The target is subunit IIA of a PTS lactose/cellobiose transporter from Entomoplasmatales. Its site is a largely helical surface where methionines and leucines lie among acidic side chains, with a loop at one edge.

Target sequence: MKEINFEEISFGIITYAGMAKSNALIAIKSAKEGKTIDANNLIAEAEQNIIEAEKQHMTIIQEEVQGTKHQIPVLFMHAEDQMMTAQMVIELAKEFIELYDKLLAKKVLD

The starting design is a three-helix minibinder of 78 residues: SIFRLTARMMRRLERALPRVPKPSPGDRALVEAEIAQFESAARFVAGLDVLSPELRRGAVAQLRAQARIYRLLLRREQ

Co-folded model of the target and the binder:
């Protein structure tokens, strides 16, 4: 009979969300340098890291569906806000990558 | 839209607030720092004219909602 280890799961979520944010920020830099393929690969990596964070999160959701109502540690609230923030950062990064790609395409045609 | 997903997560978290223990002094400091960071980020994103209006508005709304949830936690003091 396993009990939920909120601390372990929360640190896992925070780690994967942090990696996703780092990937997204580096992707913006790569796009600014004209390395569009590298930028897109980093975004794909960021999205995979978010998927891993979501898997960790789902293990807690599944336990709650099965009837156990746990106290929610502040660390877990933090993990959830990091996951949501990482998703947003990925979407912002995609906008910057598209902008740099359009700017580079305009330069080539000119 | 990612904002639909995160809004759902935030509604679940808000309903779960009664199950969050009263913050310790260290947890209170963390929560206050999180509020400040989300509010500062919202002001920064609100000024990013390069973003589409939809993304900018959605991101600002999400960041403000994240700060609001933490303010509700602190206000509950039990």
């Amino acid at each position: 009979m396993k009990e939920i280890n909120f601390e372990e799961i929360s640190f896992g979520i925070i780690t994967y969300a942090g990696m996703a944010k780092s990937n997204a920020l580096i992707a913006i830099k790569s796009a600014k340098e004209g390395k569009t393929i590298d930028a897109n690969n980093l975004i794909a990596e960021a999205e995979q890291n978010i998927i891993e964070a979501e898997k960790q999160h789902m293990t807690i959701i599944q336990e709650e569906v099965q009837g156990t109502k746990h106290q929610i540690p502040v660390l877990f609230m933090h993990a959830e806000d990091q996951m949501m923030t990482a998703q947003m950062v990925i979407e912002l990064a995609k906008e910057f990558i598209e902008l740099y790609d359009k700017l580079l395409a305009k330069k080539v045609l000119d | 839209s990612i904002f639909r997903l995160t809004a759902r997560m935030m509604r679940r978290l808000e309903r779960a607030l009664p199950r969050v223990p009263k913050p310790s002094p260290g947890d209170r400091a963390l929560v206050e720092a999180e509020i400040a960071q989300f509010e500062s980020a919202a002001r920064f994103v609100a000024g990013l004219d390069v973003l589409s209006p939809e993304l900018r508005r959605g991101a600002v709304a999400q960041l403000r909602a994240q700060a609001r949830i933490y303010r509700l936690l602190l206000r509950r003091e039990q």

All structures here are predicted, and every effect on binding is a computed judgment of the modelled interface, with nothing measured.

The first mutant, Y70T, alters a tyrosine in binder helix 3 that lies against target M77 and D81 and hydrogen-bonds to D81 and the H78 backbone. It is expected to be a weaker binder than the start. Threonine only grazes D81, and is probably too short to fill the ring's place.

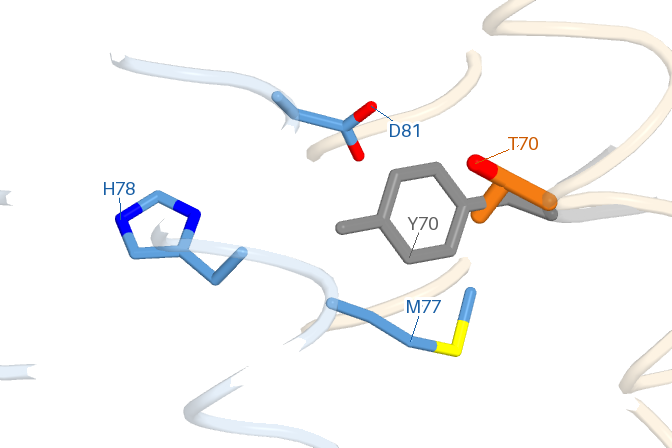
Y70T beside target M77, H78 and D81, with the old side chain gray, the new one orange and target residues blue. Throughout, dashed lines are the polar contacts of just the one model drawn; a bond that most other predictions lack is treated as absent in the text.

S52F changes a binder loop serine in faint contact with target E95. Predicted binding stays about the same, so the start remains the running best. Phenylalanine rests on E95 and bonds to it through the backbone, apparently to little net effect.

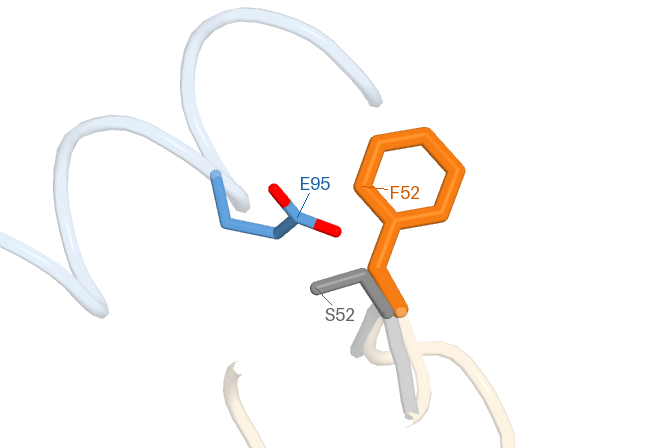
S52F beside target E95.

Y70W returns to the tyrosine that meets target M77, H78 and D81. This mutant is expected to be a stronger binder and becomes the running best. Tryptophan keeps a hydrogen bond to D81 and covers target V74 as well as M77. The indole likely suits this spot by combining a broad nonpolar face with an NH donor.

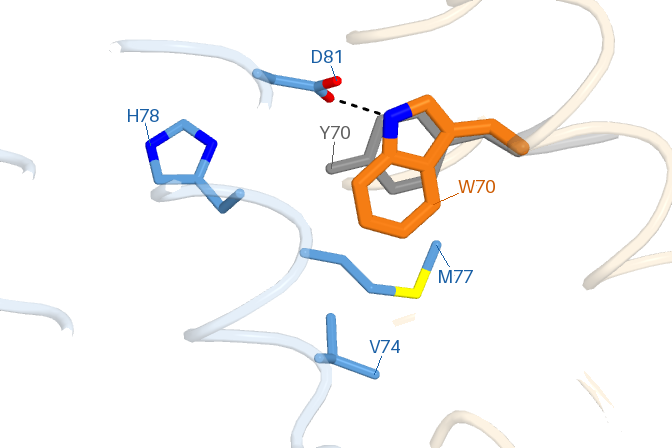
Y70W with target V74, M77, H78 and D81.

In binder helix 1, R12Y replaces an arginine that now touches target I61 and forms a salt bridge with E64. Expected binding is similar, and arginine stays. Tyrosine contacts both residues and hydrogen-bonds to E64, which may compensate for the lost ion pair.

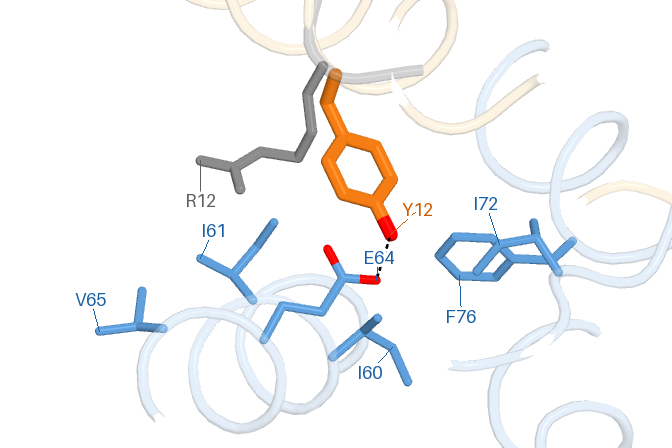
R12Y among target I60, I61, E64, V65, I72 and F76.

W70F shrinks the binder ring that covers target V74 and M77 and bonds to D81. A weaker binder is expected, so tryptophan is retained. Phenylalanine still meets M77 and D81 but loses V74 and cannot donate a hydrogen bond. Together, the variants at this position suggest that both ring size and a donor matter.

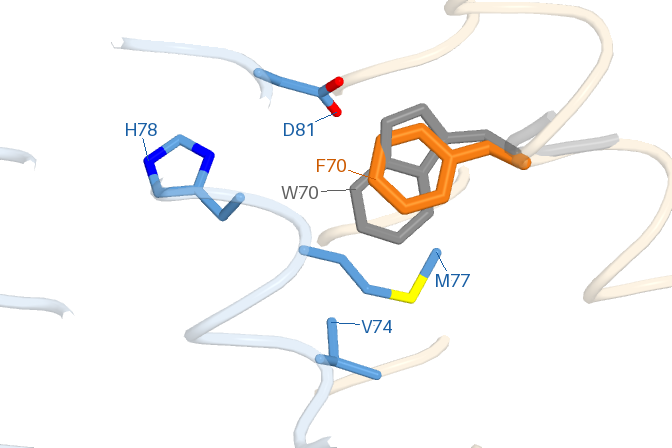
W70F with target V74, M77, H78 and D81.

E34T, in binder helix 2, shortens a glutamate that only brushes target H78 in the running best. The prediction hardly moves, and the mutation is not kept. Threonine makes marginal contact with target D81, so neither side chain seems to contribute much here.

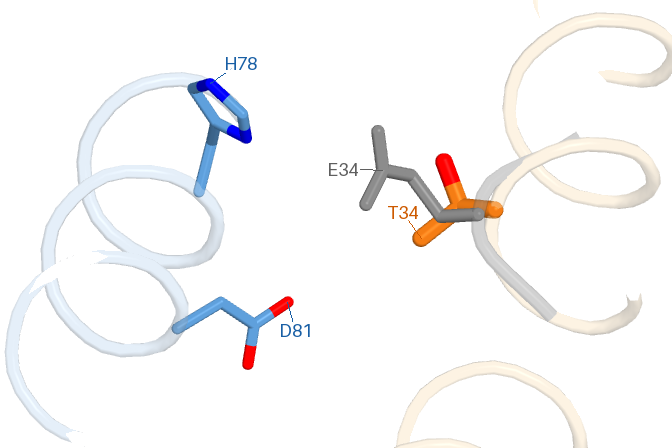
E34T near target H78 and D81.

A16M lengthens a helix 1 alanine that just reaches target I72. The mutant is expected to bind about as well as the running best and is set aside. Methionine settles against target E64 and I72, but the added contact brings no evident benefit.

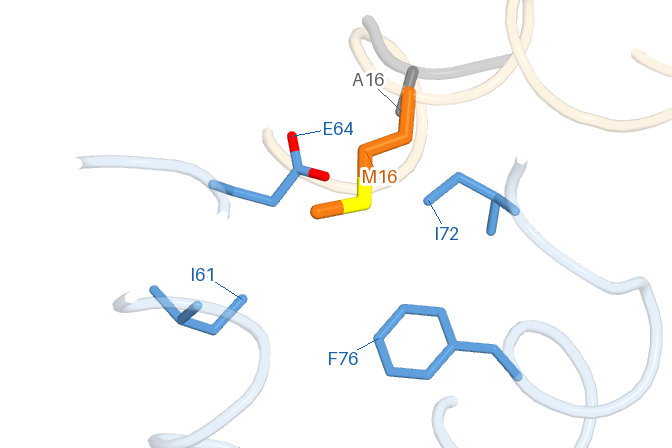
A16M among target I61, E64, I72 and F76.

R19T removes a helix 1 arginine that pairs with target E64, lies along K69 and I72, and bonds to the backbones of H70 and I72. The result is expected to be a weaker binder. Only the backbone-to-backbone bond with I72 survives. Arginine's length and charge probably let it hold the target's helix and loop together.

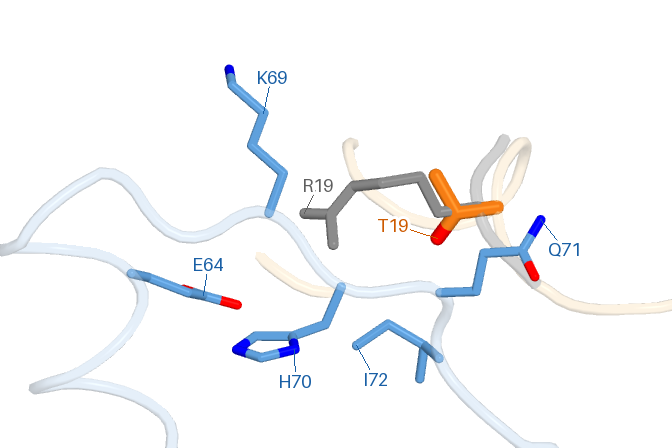
R19T with target E64, K69, H70, Q71 and I72.

L73I swaps a helix 3 leucine, resting on target M77, for its isomer. This mutant is expected to be a far weaker binder. Isoleucine still touches M77, while binder L17 loses that contact and binder S52 loses its backbone bond to target E95. Branching nearer the backbone may disturb helix packing, though the contacts alone do not explain so large a drop.

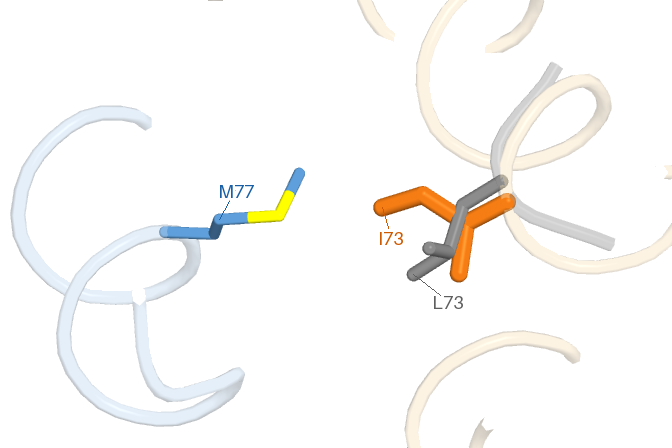
L73I beside target M77.

V20T alters a binder loop valine nestled against target I72 and M77. The expectation is a weaker binder. Threonine has nearly the same shape, yet only skims target I72, V74 and M77, plausibly because its hydroxyl is ill suited to this nonpolar patch.

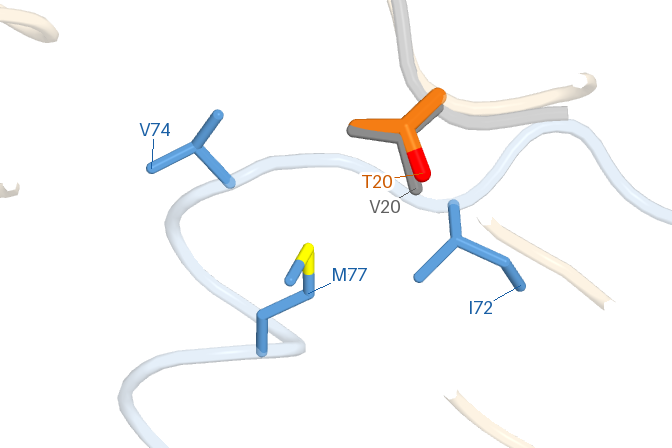
V20T with target I72, V74 and M77.

L5K changes a helix 1 leucine that has no steady contact with the target. Expected to be a stronger binder, the mutant becomes the running best, now L5K/Y70W. Lysine forms a salt bridge with target E54, and this pairing at the edge of the interface may account for the gain.

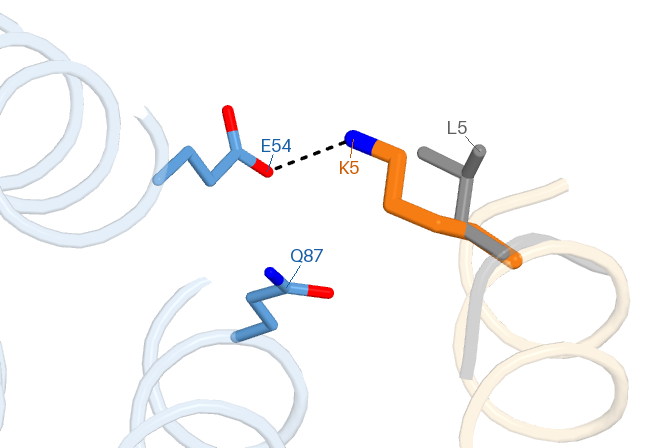
L5K near target E54 and Q87.

F38H replaces a helix 2 phenylalanine that leans on target D81. A stronger binder is expected, and the running best becomes L5K/F38H/Y70W. Histidine preserves the contact and adds a hydrogen bond to D81, while binder D27 and W70 gain contacts with target V74 and H78, respectively. A polar ring is probably a better neighbor for a carboxylate than a hydrocarbon one.

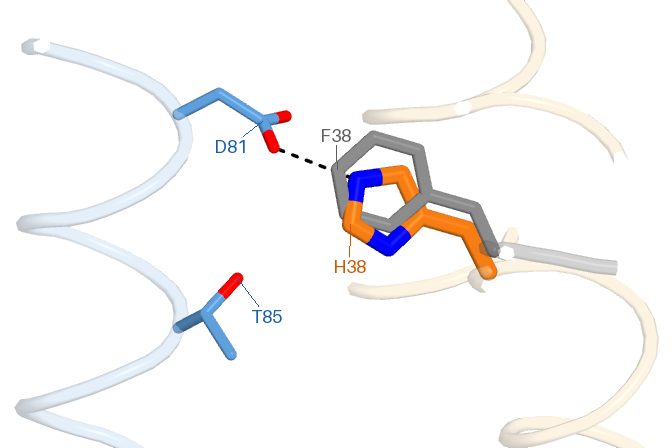
F38H beside target D81 and T85.

K5L restores leucine in place of the binder lysine paired with target E54. Predicted binding is essentially unchanged, and lysine is carried forward. Leucine only grazes target E54 and Q87. The salt bridge thus seems dispensable once binder H38 is present, and the contacts do not explain why the same exchange mattered earlier.

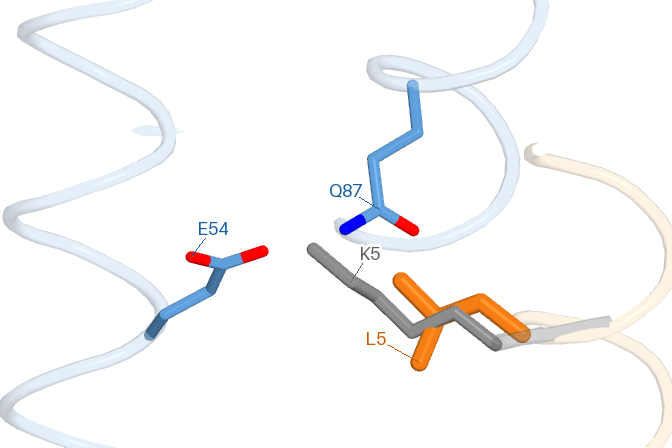
K5L near target E54 and Q87.

M9Q alters a helix 1 methionine that sits against target E80, M83 and M84. The mutant is expected to be a comparable binder and is not adopted. Glutamine retains only M84, which suggests that the other contacts add little.

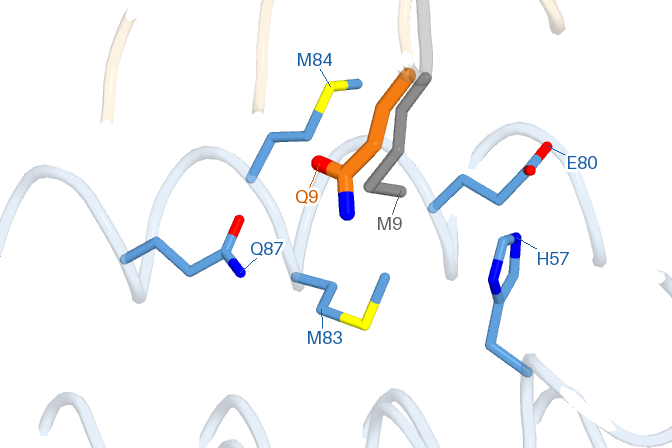
M9Q among target H57, E80, M83, M84 and Q87.

A16G strips the methyl group from the binder alanine that brushes target I72. No real change in binding is predicted, and alanine remains. Glycine is likewise at the fringe of I72. With methionine also neutral, the position appears indifferent to size.

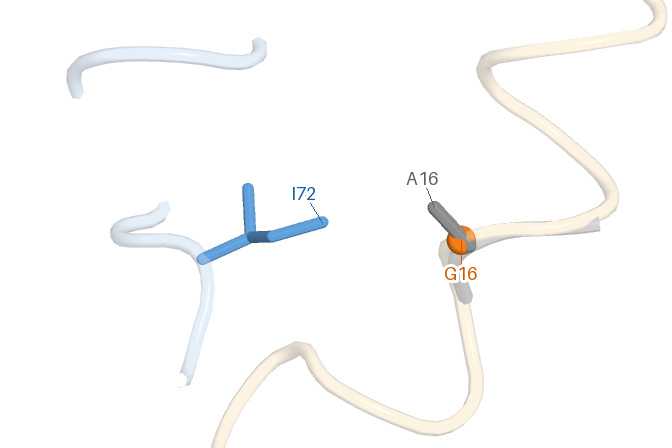
A16G beside target I72.

Q66Y replaces a helix 3 glutamine that hydrogen-bonds to target D81 and T85 and touches M84. Expected binding is level with the running best, which keeps glutamine. Tyrosine lies on D81 and M84 and bonds to the target's M77 backbone, apparently an even trade.

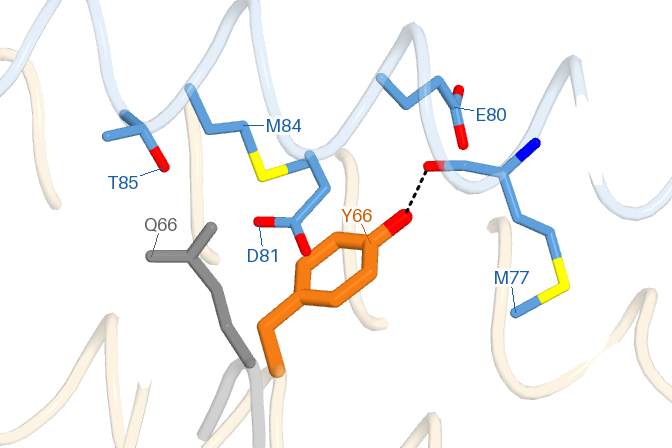
Q66Y with target M77, E80, D81, M84 and T85.

L13Y enlarges a helix 1 leucine that rests on target M77. It is expected to be a weaker binder. Tyrosine touches target M77, E80 and M84 and bonds to E80 and the M77 backbone, so lost contacts are not the explanation. Crowding, or the cost of burying polar groups, may outweigh the new interactions.

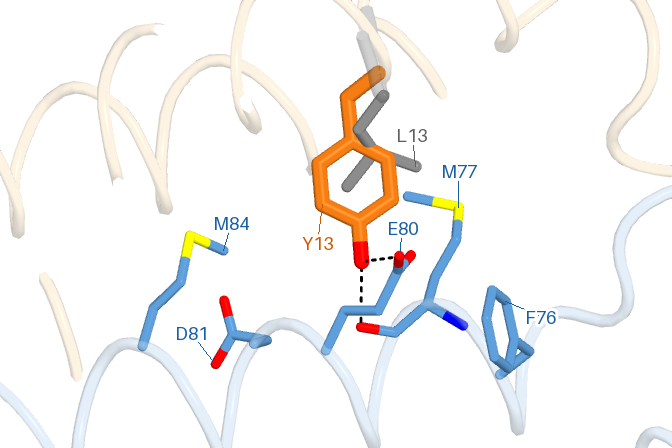
L13Y among target F76, M77, E80, D81 and M84.

The best design overall is L5K/F38H/Y70W, which has a confidently predicted interface and is expected to be a far stronger binder than the start.

Final sequence: SIFRKTARMMRRLERALPRVPKPSPGDRALVEAEIAQHESAARFVAGLDVLSPELRRGAVAQLRAQARIWRLLLRREQ

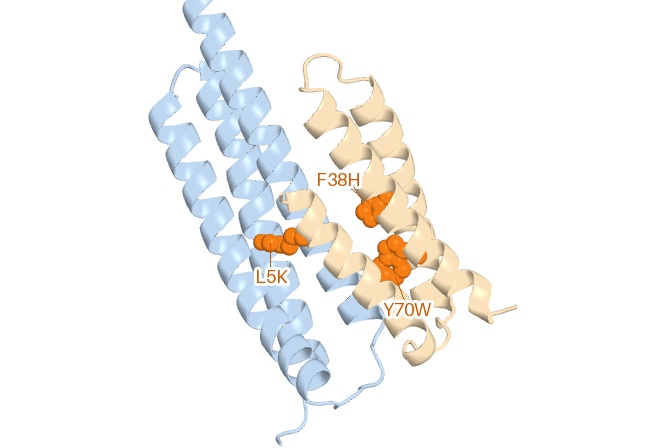
The final complex, with the target pale blue, the binder pale orange and the side chains changed by L5K/F38H/Y70W as orange spheres.

Against this target, the predictions favor a binder that encloses the nonpolar patch around target M77 while offering hydrogen bonds to nearby D81. On the binder, that means a large aromatic donor at position 70, with tryptophan the best tried, and a polar ring such as histidine at 38. It also means leucines at 13 and 73, valine at 20, and arginine at 19 to reach target E64 and the adjoining loop. Lysine at binder position 5 may help, though inconsistently, while positions 9, 12, 16, 34, 52 and 66 tolerate the replacements tried. Binder L51, L55, A59 and L63 cover the surface around target M88 and L92, but their importance is untested.

The predictions disfavor a small or donor-free side chain at binder position 70, a short, uncharged one at 19, and changes in shape or polarity around target M77, namely tyrosine at binder position 13, threonine at 20 and, above all, isoleucine at 73.